# Antibody design against a HicA family toxin

The target is a type II toxin-antitoxin system HicA family toxin from Cyanophyceae.

Target sequence: MPKKIRELKAILLKAGFICEPGKGSHTKWSHPLLLGKLTLSGQDGADAKPYQEKDVTMALKTLVKRKSEEGIE

Starting antibody Fv, numbered sequentially along each chain: VH: EVQLLESGGGLVQPGGSLRLSCAASGITLRKYAMLYWVRQAPGKGLEWIGSILNGRRSTTYYADSAKGRFTISRDNSKNTLYLQMNSLRAEDTAVYYCARSLEDIPFIMGLWGQGTLVTVSS VL: DIQMTQSPSSLSASVGDRVTITCQASESGAYNTLAWYQQKPGKAPKLLIYRVSDLESGVPSRFSGSGSGTDFTLTISSLQPEDFATYYCQQLYTSSSWRYTFGGGTKVEIK

Backbone model:
């Protein structure tokens, strides 16, 4: 079962990401330890596309790696 | 007991310099992604001065009022955050607080120190 | 420059009163970065609420936060004597660089 867009947003919020408005239904997500921004499109009740789930998973993995590289426990 | 303790404040003449320290006890500062300096002039509100991202690169952010004059640094081996203040002006007179982020939320100032007073006067 | 305007700048109320403090930004900041701090005389600020409406651990449930965009509210549902303090809102702006802006504060006095 694909996650809903709202579920991906909740995951990012729990991980300490900041949400910014984008065009239309788009939101932009950033974290001070990460260089790029993650964009999510779609309404909160919509099913996430596979690439959106992968983007969130990869952002979380990158965050864990960055914390380790910066010496953050 | 967990605390942040600022020190190094005092009376200084305009154009002078001071270095403030913020020593942590009961916690390890490297655990927190962001550390902050915030000041409060007597009888006035709070003003963010700058922040430092934890890590080897130690990226810093400064308010316009501090750019070019103030430098934030940290020494994780001493569990201490620093504020170097140069070219001080009368309007820099304030109580200076340090703060650290929440553990999982780097953009929120979670725990604050008690402050140290800096007075810039002739 | 981004400004955060708090209203009122001061107020007096009786124990048990419902108190509402507002914070209005000159432009929208990042979503869900709005925080509220309590500062008692001679003391450092203390985090009350983060991400608009999330209570910090140990903060009484009589405190609540709401709002979105440029308009935010702190409510104390039943004012207590220990709530005498100055309250500050604060928001993060990330458009050109990371900047934190505080409101001017609201002083709450108990009658």
């Amino acid at each position: 079962m694909p996650k809903k867009i709202r579920e991906l947003k909740a995951i990012l919020l729990k991980a300490g990401f900041i949400c910014e408005p984008g065009k239309g239904s788009h939101t932009k997500w950033s974290h001070p330890l990460l260089l790029g921004k993650l964009t999510l499109s779609g309404q909160d009740g919509a099913d996430a596309k596979p690439y959106q789930e992968k983007d969130v998973t990869m952002a979380l993995k990158t965050l864990v790696k960055r914390k380790s590289e910066e010496g953050i426990e | 007991e967990v605390q942040l303790l600022e020190s190094g404040g005092g009376l200084v003449q305009p154009g002078g310099s001071l270095r403030l320290s913020c020593a942590a006890s009961g916690i390890t500062l490297r655990k927190y992604a962001m550390l902050y300096w915030v000041r409060q002039a007597p009888g006035k509100g709070l003003e963010w001065i700058g922040s430092i991202l934890n890590g080897r690169r130690s990226t810093t952010y400064y308010a316009d009022s501090a750019k070019g004059r103030f430098t934030i640094s940290r020494d994780n081996s001493k569990n201490t955050l620093y504020l170097q203040m140069n070219s001080l002006r009368a309007e820099d007179t304030a109580v200076y607080y340090c703060a650290r982020s929440l553990e999982d939320i780097p953009f929120i100032m979670g725990l604050w120190g008690q402050g140290t007073l800096v007075t810039v006067s002739s | 420059d981004i400004q955060m305007t708090q209203s009122p700048s001061s107020l007096s109320a009786s124990v048990g009163d419902r108190v509402t403090i507002t914070c209005q930004a000159s432009e929208s900041g990042a979503y869900n970065t709005l925080a509220w701090y309590q500062q008692k005389p001679g003391k450092a600020p203390k985090l009350l609420i983060y991400r608009v409406s999330d209570l910090e651990s140990g903060v009484p449930s009589r405190f609540s936060g709401s709002g979105s965009g440029t308009d935010f509210t702190l409510t104390i549902s039943s004012l207590q004597p220990e709530d005498f303090a100055t309250y500050y809102c604060q928001q993060l702006y990330t458009s050109s660089s990371w900047r934190y802006t505080f409101g001017g504060g609201t002083k709450v006095e108990i009658k």

Every structure and every effect on binding described here comes from computation, with nothing measured by experiment.

## Variant 1

Q: Heavy Arg30 forms a salt bridge with target Glu73, and heavy Leu53 rests against target Pro32 and Leu33. What follows from heavy Arg30→Gln with heavy Leu53→Phe?

A: The modelled interface deteriorates sharply, so the starting design remains the baseline. The variant cannot be placed reliably on the target. Removing the charge or enlarging the leucine could each be responsible.

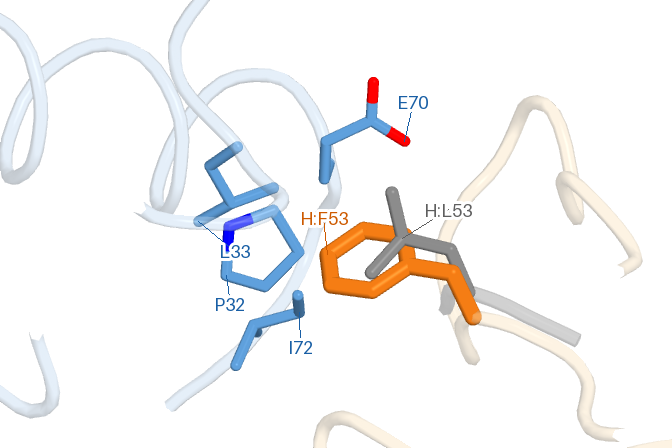
Heavy Leu53→Phe beside target Pro32, Leu33, Glu70 and Ile72, with the old side chain gray, the new one orange and target residues blue. Dashes in these pictures mark polar contacts in a single prediction; some don't hold up in repeat predictions, and the text doesn't count them.

## Variant 2

Q: Light Ala30 only grazes target Ile18, Cys19 and Glu20. How does light Ala30→His fare?

A: It brings a large predicted loss and is dropped. No dependable binding arrangement emerges. Since the replacement is made alone, it suggests that an imidazole ring fits poorly beside this target strand.

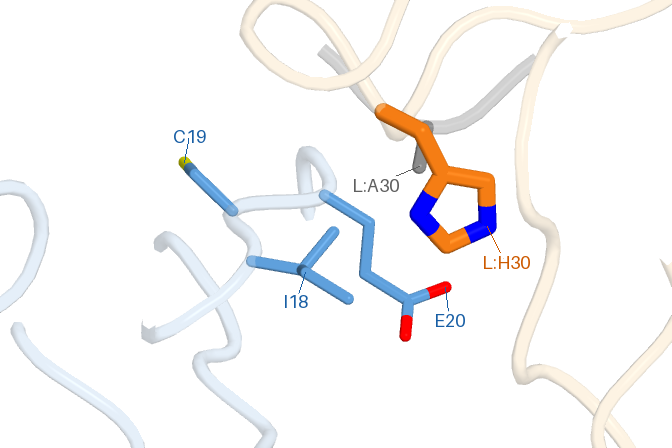
Light Ala30→His near target Ile18, Cys19 and Glu20.

## Variant 3

Q: Heavy Gly55 has marginal contact with target Glu70, while heavy Phe107 lies against target Ile18. What do heavy Gly55→Gln and heavy Phe107→Asp do?

A: The modelled interface deteriorates greatly, and the baseline stands. The complex is too uncertain to assign contacts. A carboxylate probably makes a poor partner for nonpolar Ile18, although the glutamine may also contribute.

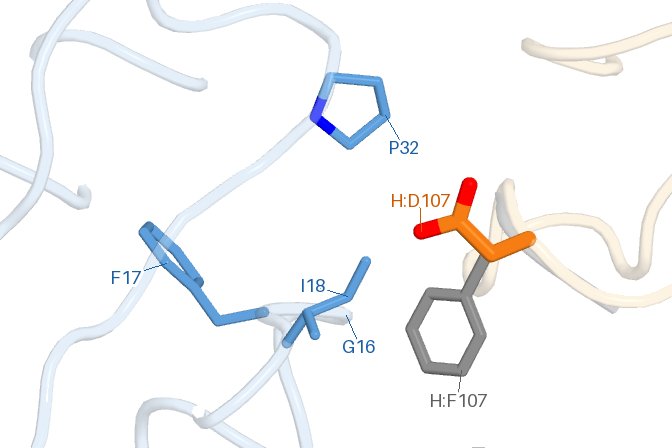
Heavy Phe107→Asp laid onto the earlier design's pose, with target Gly16, Phe17, Ile18 and Pro32.

## Variant 4

Q: Heavy Leu53 contacts target Pro32 and Leu33, and heavy Asp104 skims target Lys14, Ala15 and Gly16. What is the effect of heavy Leu53→Lys with heavy Asp104→Gly?

A: A large predicted loss rules the pair out. The antibody has no trustworthy placement. Lysine may bring charge into a nonpolar patch, and glycine may loosen the heavy CDR3 loop.

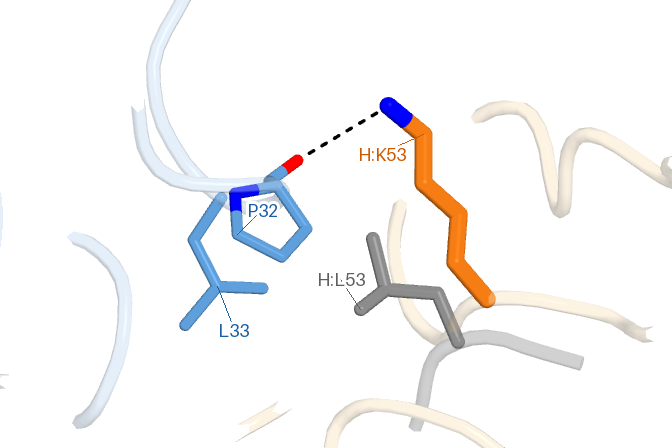
Heavy Leu53→Lys beside target Pro32 and Leu33.

## Variant 5

Q: Heavy Glu103 has no consistent target contact. Light Tyr31 shares a backbone hydrogen bond with target Cys19 and lies along Cys19, Glu20 and Pro21. What happens with heavy Glu103→Lys and light Tyr31→Arg?

A: The modelled interface improves, and both replacements enter the baseline. Heavy Lys103 reaches target Glu73, which also gains a salt bridge and a backbone hydrogen bond with heavy Lys31. Heavy Asp104 pairs with target Lys67. Light Arg31 keeps the Cys19 bond despite approaching positively charged target Lys9, while light Thr33 leaves target Ile18. The heavy-chain charge reversal plausibly suits the target's acidic tail, but its share of the gain is unknown.

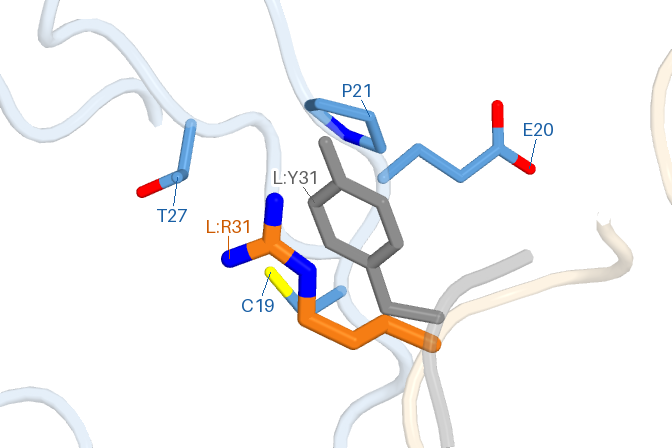
Light Tyr31→Arg with target Cys19, Glu20, Pro21 and Thr27.

## Variant 6

Q: Light Arg31 bonds to the backbone of target Cys19 and sits near target Lys9, while light Trp98 covers target Ile18 and Pro32. How do light Arg31→Asp and light Trp98→Met compare?

A: The predicted loss is large, and neither is kept. Light Asp31 retains the backbone bond and removes the like-charge pairing, but light Met98 hardly reaches Ile18 and Pro32. Heavy Leu53 also loses target Leu33. Giving up the broad indole surface is a likely cost, and the aspartate may add to it.

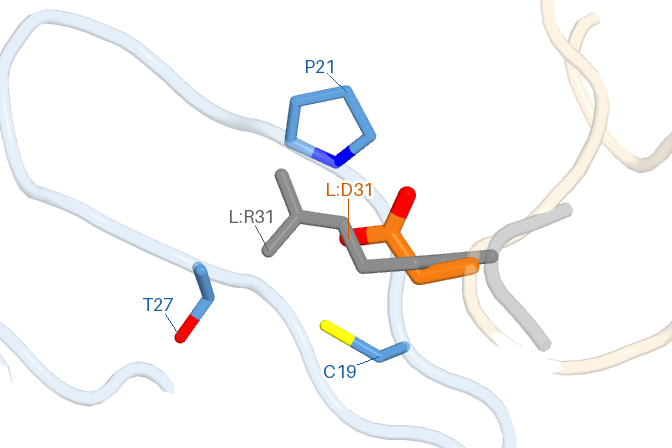
Light Arg31→Asp near target Cys19, Pro21 and Thr27.

## Variant 7

Q: The ring of heavy Phe107 rests on target Ile18. What does heavy Phe107→Tyr change?

A: It gives a predicted gain and joins the baseline. Tyrosine preserves the Ile18 contact and shows no new hydrogen bond, so the contacts do not explain the result. Its hydroxyl may simply suit a partly exposed site.

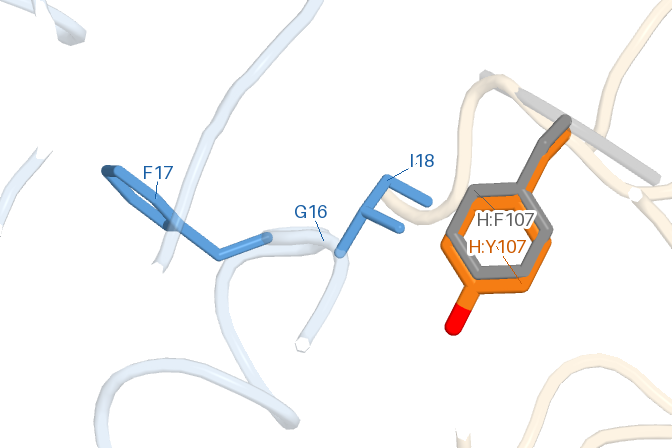
Heavy Phe107→Tyr beside target Gly16, Phe17 and Ile18.

## Variant 8

Q: Heavy Tyr107 meets target Ile18. Light Arg31 now lies against target Cys19 and Pro21, with its backbone bond intact. What comes of heavy Tyr107→Trp plus light Arg31→Asp?

A: The modelled interface deteriorates markedly, leaving the baseline in place. Heavy Trp107 keeps Ile18, reaches target Pro32 and bonds to the backbone of target Gly16. Light Asp31 retains only its backbone bond. This second large loss involving Asp31 suggests that a short acidic side chain is unsuitable there, though it is not tested alone.

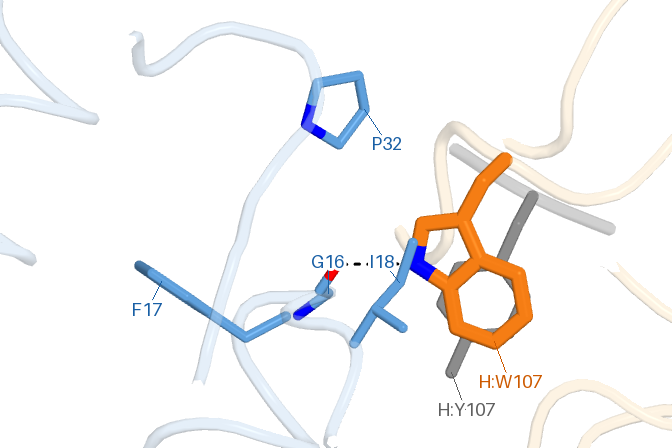
Heavy Tyr107→Trp with target Gly16, Phe17, Ile18 and Pro32.

## Variant 9

Q: Heavy Asn54 leans on target Ile72, and light Thr94 brushes target Ile18 and Glu20. How does the design respond to heavy Asn54→Leu and light Thr94→Tyr?

A: It suffers a large predicted loss, and both are discarded. With no reliable model of the complex, the cause is uncertain. Tyrosine might crowd the target strand, or the asparagine might help shape heavy CDR2.

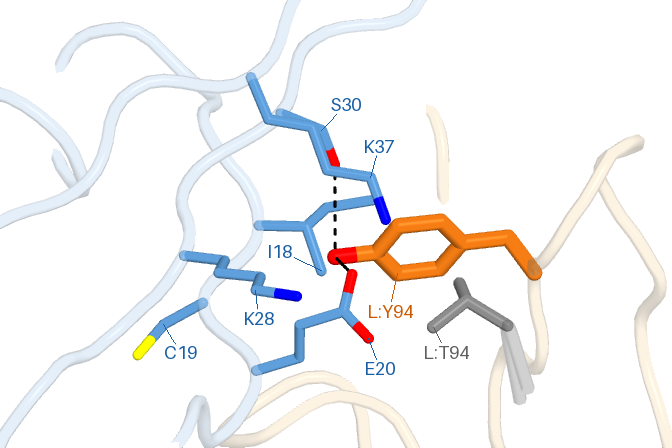
Light Thr94→Tyr among target Ile18, Cys19, Glu20, Lys28, Ser30 and Lys37.

## Variant 10

Q: Heavy Arg30 now only skirts target Glu70, Gly71 and Ile72, and heavy Tyr32 lightly touches Ile72. What results from heavy Arg30→Leu with heavy Tyr32→Thr?

A: The modelled interface deteriorates severely, and the baseline is retained. The antibody's position becomes uncertain. Despite their faint contacts, the original residues may support the loop's shape or its attraction to the acidic tail.

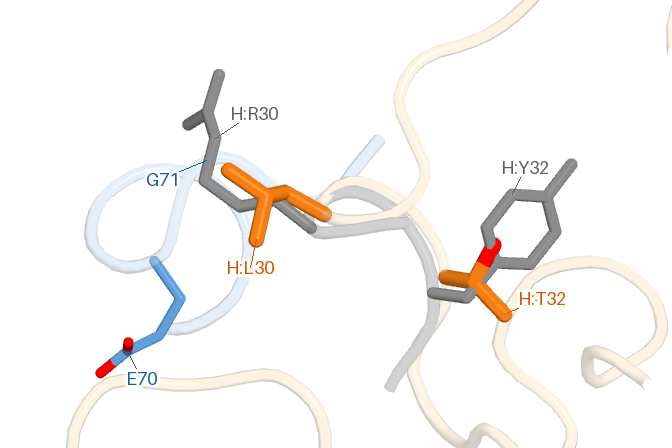
Heavy Arg30→Leu and Tyr32→Thr near target Glu70 and Gly71.

## Variant 11

Q: Heavy Arg56 holds target Glu70 through a backbone hydrogen bond and a salt bridge. Light Thr94 grazes target Ile18 and Glu20. What do heavy Arg56→His and light Thr94→Ser bring?

A: They bring a predicted gain and are carried forward. Heavy His56 keeps the backbone bond and trades the salt bridge for a hydrogen bond. Light Ser94 makes little contact itself, but light Ser95 gains a backbone hydrogen bond to Glu20, and both Ser95 and light Thr33 settle against Ile18. The smaller serine may let its loop approach the strand, although either replacement could account for the gain.

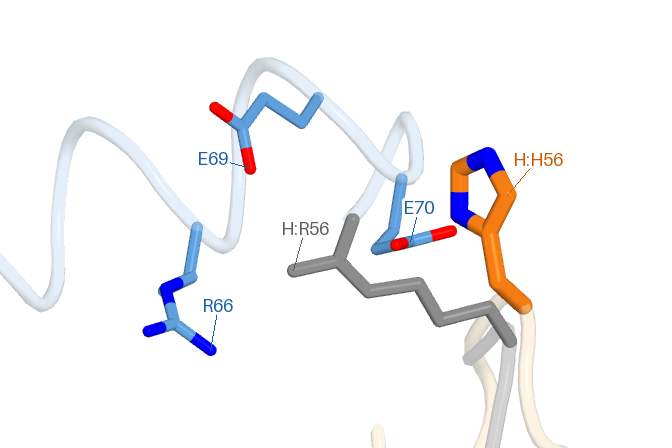
Heavy Arg56→His beside target Arg66, Glu69 and Glu70.

## Variant 12

Q: Light Arg51 donates a hydrogen bond to the backbone of target Leu13, and light Leu92 sits against target Ile18. What follows light Arg51→Thr and light Leu92→Ile?

A: The modelled interface is essentially unchanged, so the baseline stays. The Leu13 bond disappears and light Ile92 scarcely meets Ile18. Contacts gained between heavy Lys103 and target Glu73, and between light Trp98 and target Ser30, may compensate.

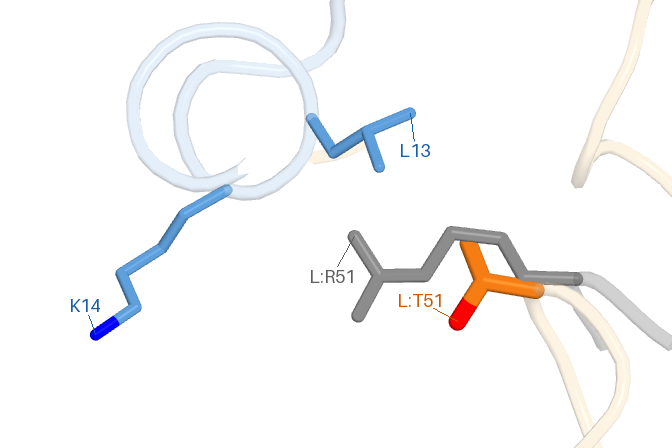
Light Arg51→Thr near target Leu13 and Lys14.

## Variant 13

Q: Heavy Gly55 is just within reach of target Glu70, as heavy Ile105 is of target Gly16. How do heavy Gly55→Asn and heavy Ile105→Phe fare?

A: The modelled interface improves, making this the baseline. Heavy Phe105 lies against Gly16 as heavy Pro106 loses that contact, while heavy Asn55 remains peripheral. Heavy Lys103 gains contact with target Glu73, and light Trp98 with target Ser30. A flat ring plausibly fits the backbone that glycine leaves exposed, but the asparagine may help too.

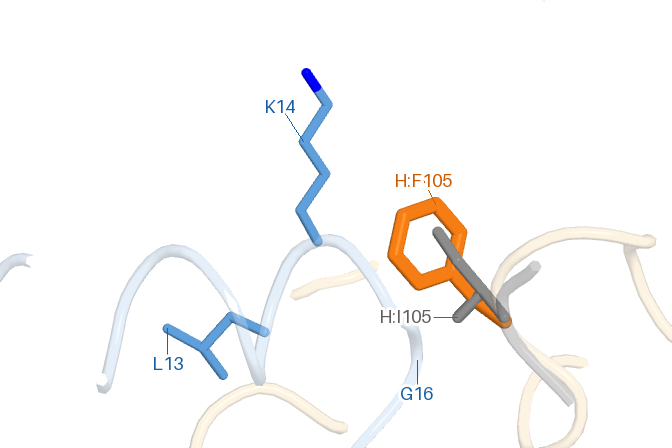
Heavy Ile105→Phe with target Leu13, Lys14 and Gly16.

## Variant 14

Q: Heavy Arg30 sits at the fringe of target Glu70, Gly71 and Ile72, and heavy Tyr32 brushes Ile72. What happens with heavy Arg30→His and heavy Tyr32→Trp?

A: The prediction is about level, and the pair is not adopted. Both new residues stay peripheral. Heavy Asn55 gains contact with Glu70, but heavy Ala33 loses target Leu33 and Ile72, and heavy Lys103 loses its salt bridge to target Glu73. Comparison with variant 10 suggests that this loop needs polarity at heavy position 30, a ring at 32, or both.

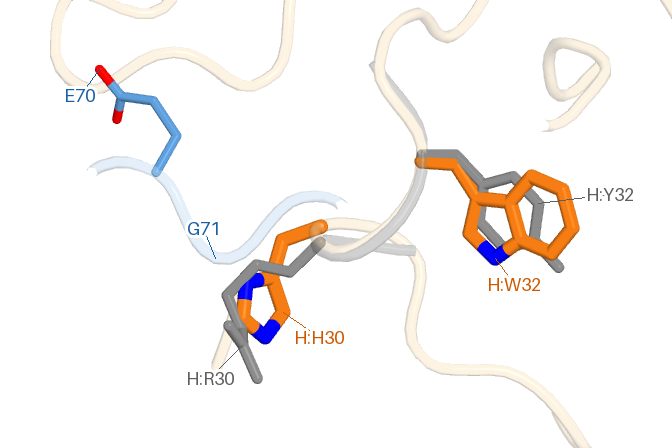
Heavy Arg30→His and Tyr32→Trp near target Glu70 and Gly71.

## Variant 15

Q: Heavy Leu53 spans target Pro32 and Leu33, while heavy Tyr107 covers target Gly16 and Ile18. What is the effect of heavy Leu53→Phe with heavy Tyr107→Trp?

A: The result is a predicted loss, and the baseline holds. Heavy Phe53 keeps Pro32 but loses Leu33. Heavy Trp107 again bonds to the Gly16 backbone, yet light Ala30 and Thr33 come away from Ile18, and heavy Ala33 from target Ile72. The larger rings may be displacing their neighbours.

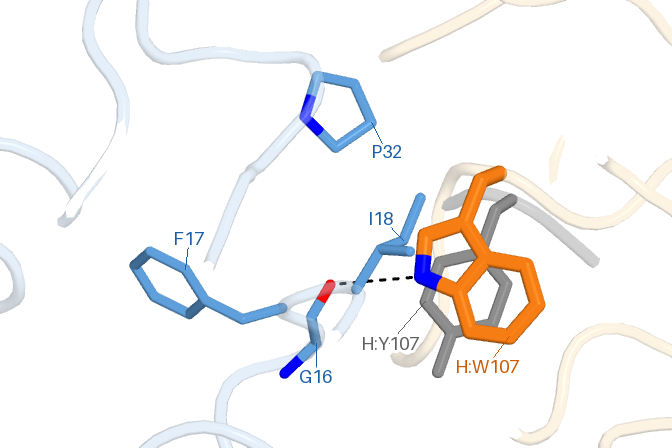
Heavy Tyr107→Trp beside target Gly16, Phe17, Ile18 and Pro32.

## Variant 16

Q: Heavy Pro106 nestles against target His31 and Pro32, and light Ser96 just reaches target Lys37. What do heavy Pro106→His and light Ser96→Trp do?

A: The modelled interface deteriorates steeply, and neither is retained. Heavy His106 keeps the proline's contacts and adds a hydrogen bond to the backbone of target Gly16, while light Trp96 stays marginal. The contacts do not account for the loss. Burying a polar ring or straining light CDR3 could be the cause.

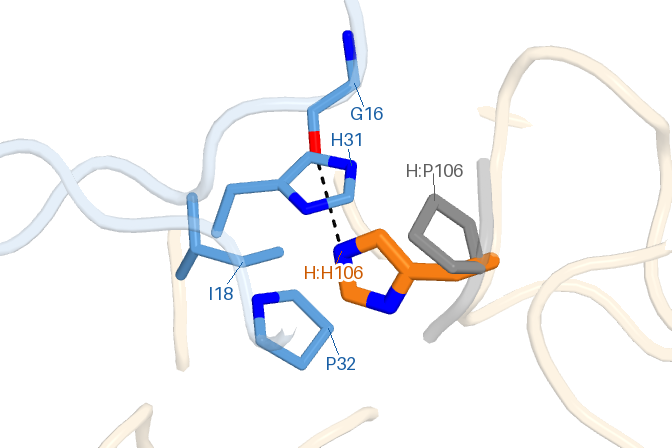
Heavy Pro106→His with target Gly16, Ile18, His31 and Pro32.

## Variant 17

Q: Heavy Leu53 contacts target Pro32 and Leu33, and heavy Phe105 lies over target Gly16. How do heavy Leu53→Ser and heavy Phe105→Trp compare?

A: A large predicted loss leaves the baseline as it is. Heavy Ser53 exchanges nonpolar contact for a hydrogen bond to the Pro32 backbone, and heavy Trp105 stays on Gly16. Heavy Asn54 and Asn55 find new partners, but heavy Lys31 loses its backbone bond and close fit with target Glu73. Serine may leave a gap that shifts the nearby loops, though the tryptophan could share the blame.

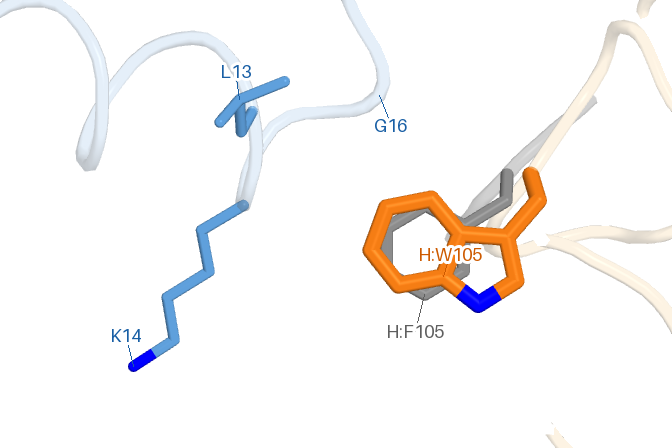
Heavy Phe105→Trp near target Leu13, Lys14 and Gly16.

## Variant 18

Q: Heavy Asp104 skims target Lys14, Ala15 and Gly16, while heavy Pro106 rests on target His31 and Pro32. What comes of heavy Asp104→Thr with heavy Pro106→Trp?

A: The modelled interface improves, and both replacements are kept. Heavy Thr104 fits against Ala15. Heavy Trp106 retains His31 and Pro32, bonds to the Gly16 backbone and reaches target Ile18. Some contacts elsewhere fade, including heavy Tyr107 with Gly16, and light Arg31 again nears target Lys9. Histidine makes the same kind of bond in variant 16, so the indole's broader nonpolar surface may matter, but the accompanying replacements differ too.

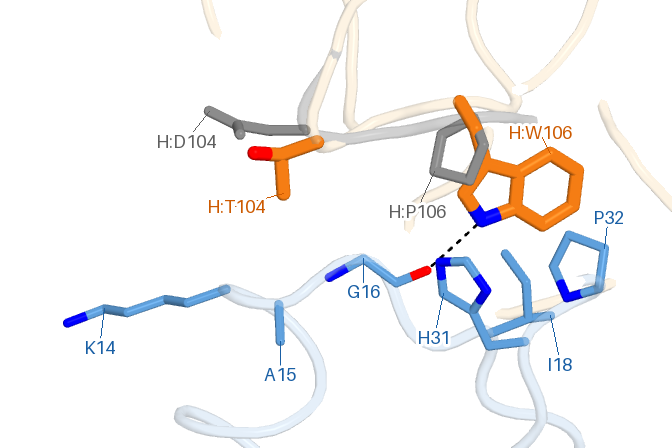
Heavy Pro106→Trp and Asp104→Thr with target Lys14, Ala15, Gly16, Ile18, His31 and Pro32.

## The resulting design

Variant 18 is the best overall, with a confidently modelled interface and a large predicted gain over the start. It carries heavy Gly55→Asn, Arg56→His, Glu103→Lys, Asp104→Thr, Ile105→Phe, Pro106→Trp and Phe107→Tyr, together with light Tyr31→Arg and Thr94→Ser.

Final sequence: VH: EVQLLESGGGLVQPGGSLRLSCAASGITLRKYAMLYWVRQAPGKGLEWIGSILNNHRSTTYYADSAKGRFTISRDNSKNTLYLQMNSLRAEDTAVYYCARSLKTFWYIMGLWGQGTLVTVSS VL: DIQMTQSPSSLSASVGDRVTITCQASESGARNTLAWYQQKPGKAPKLLIYRVSDLESGVPSRFSGSGSGTDFTLTISSLQPEDFATYYCQQLYSSSSWRYTFGGGTKVEIK

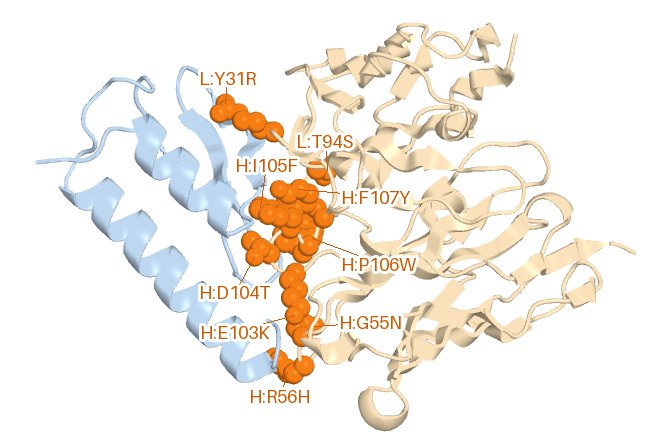
The whole final complex, with the target pale blue, the binder pale orange and side chains that differ from the start as orange spheres.

## What this target wants from a binder

The predictions favor aromatic and aliphatic cover over target Ile18 and Pro32. Heavy Trp106 and light Trp98 reach both, heavy Tyr107 and light Leu92 meet Ile18, and heavy Met34 and Leu53 meet Pro32. Next to this patch, heavy Thr104 and Phe105 end up against target Ala15 and Lys14.

At the target's acidic tail, they favor positive or hydrogen-bonding side chains: heavy Lys31 and Lys103 for Glu73, and heavy His56 for Glu70. Along the target strand, they favor backbone bonds from light Arg31 to Cys19 and from light Ser95 to Glu20, with small residues at light positions 30 and 94.

The clearest thing to avoid is histidine at light 30, which is tested alone. Paired replacements also argue against aspartate at light 31, aspartate or tryptophan at heavy 107, bulky rings at light 94 or 96, and giving up heavy Leu53 or light Trp98. Several variants gain a hydrogen bond and still lose overall, so the predictions favor judging each new bond together with the fit around it.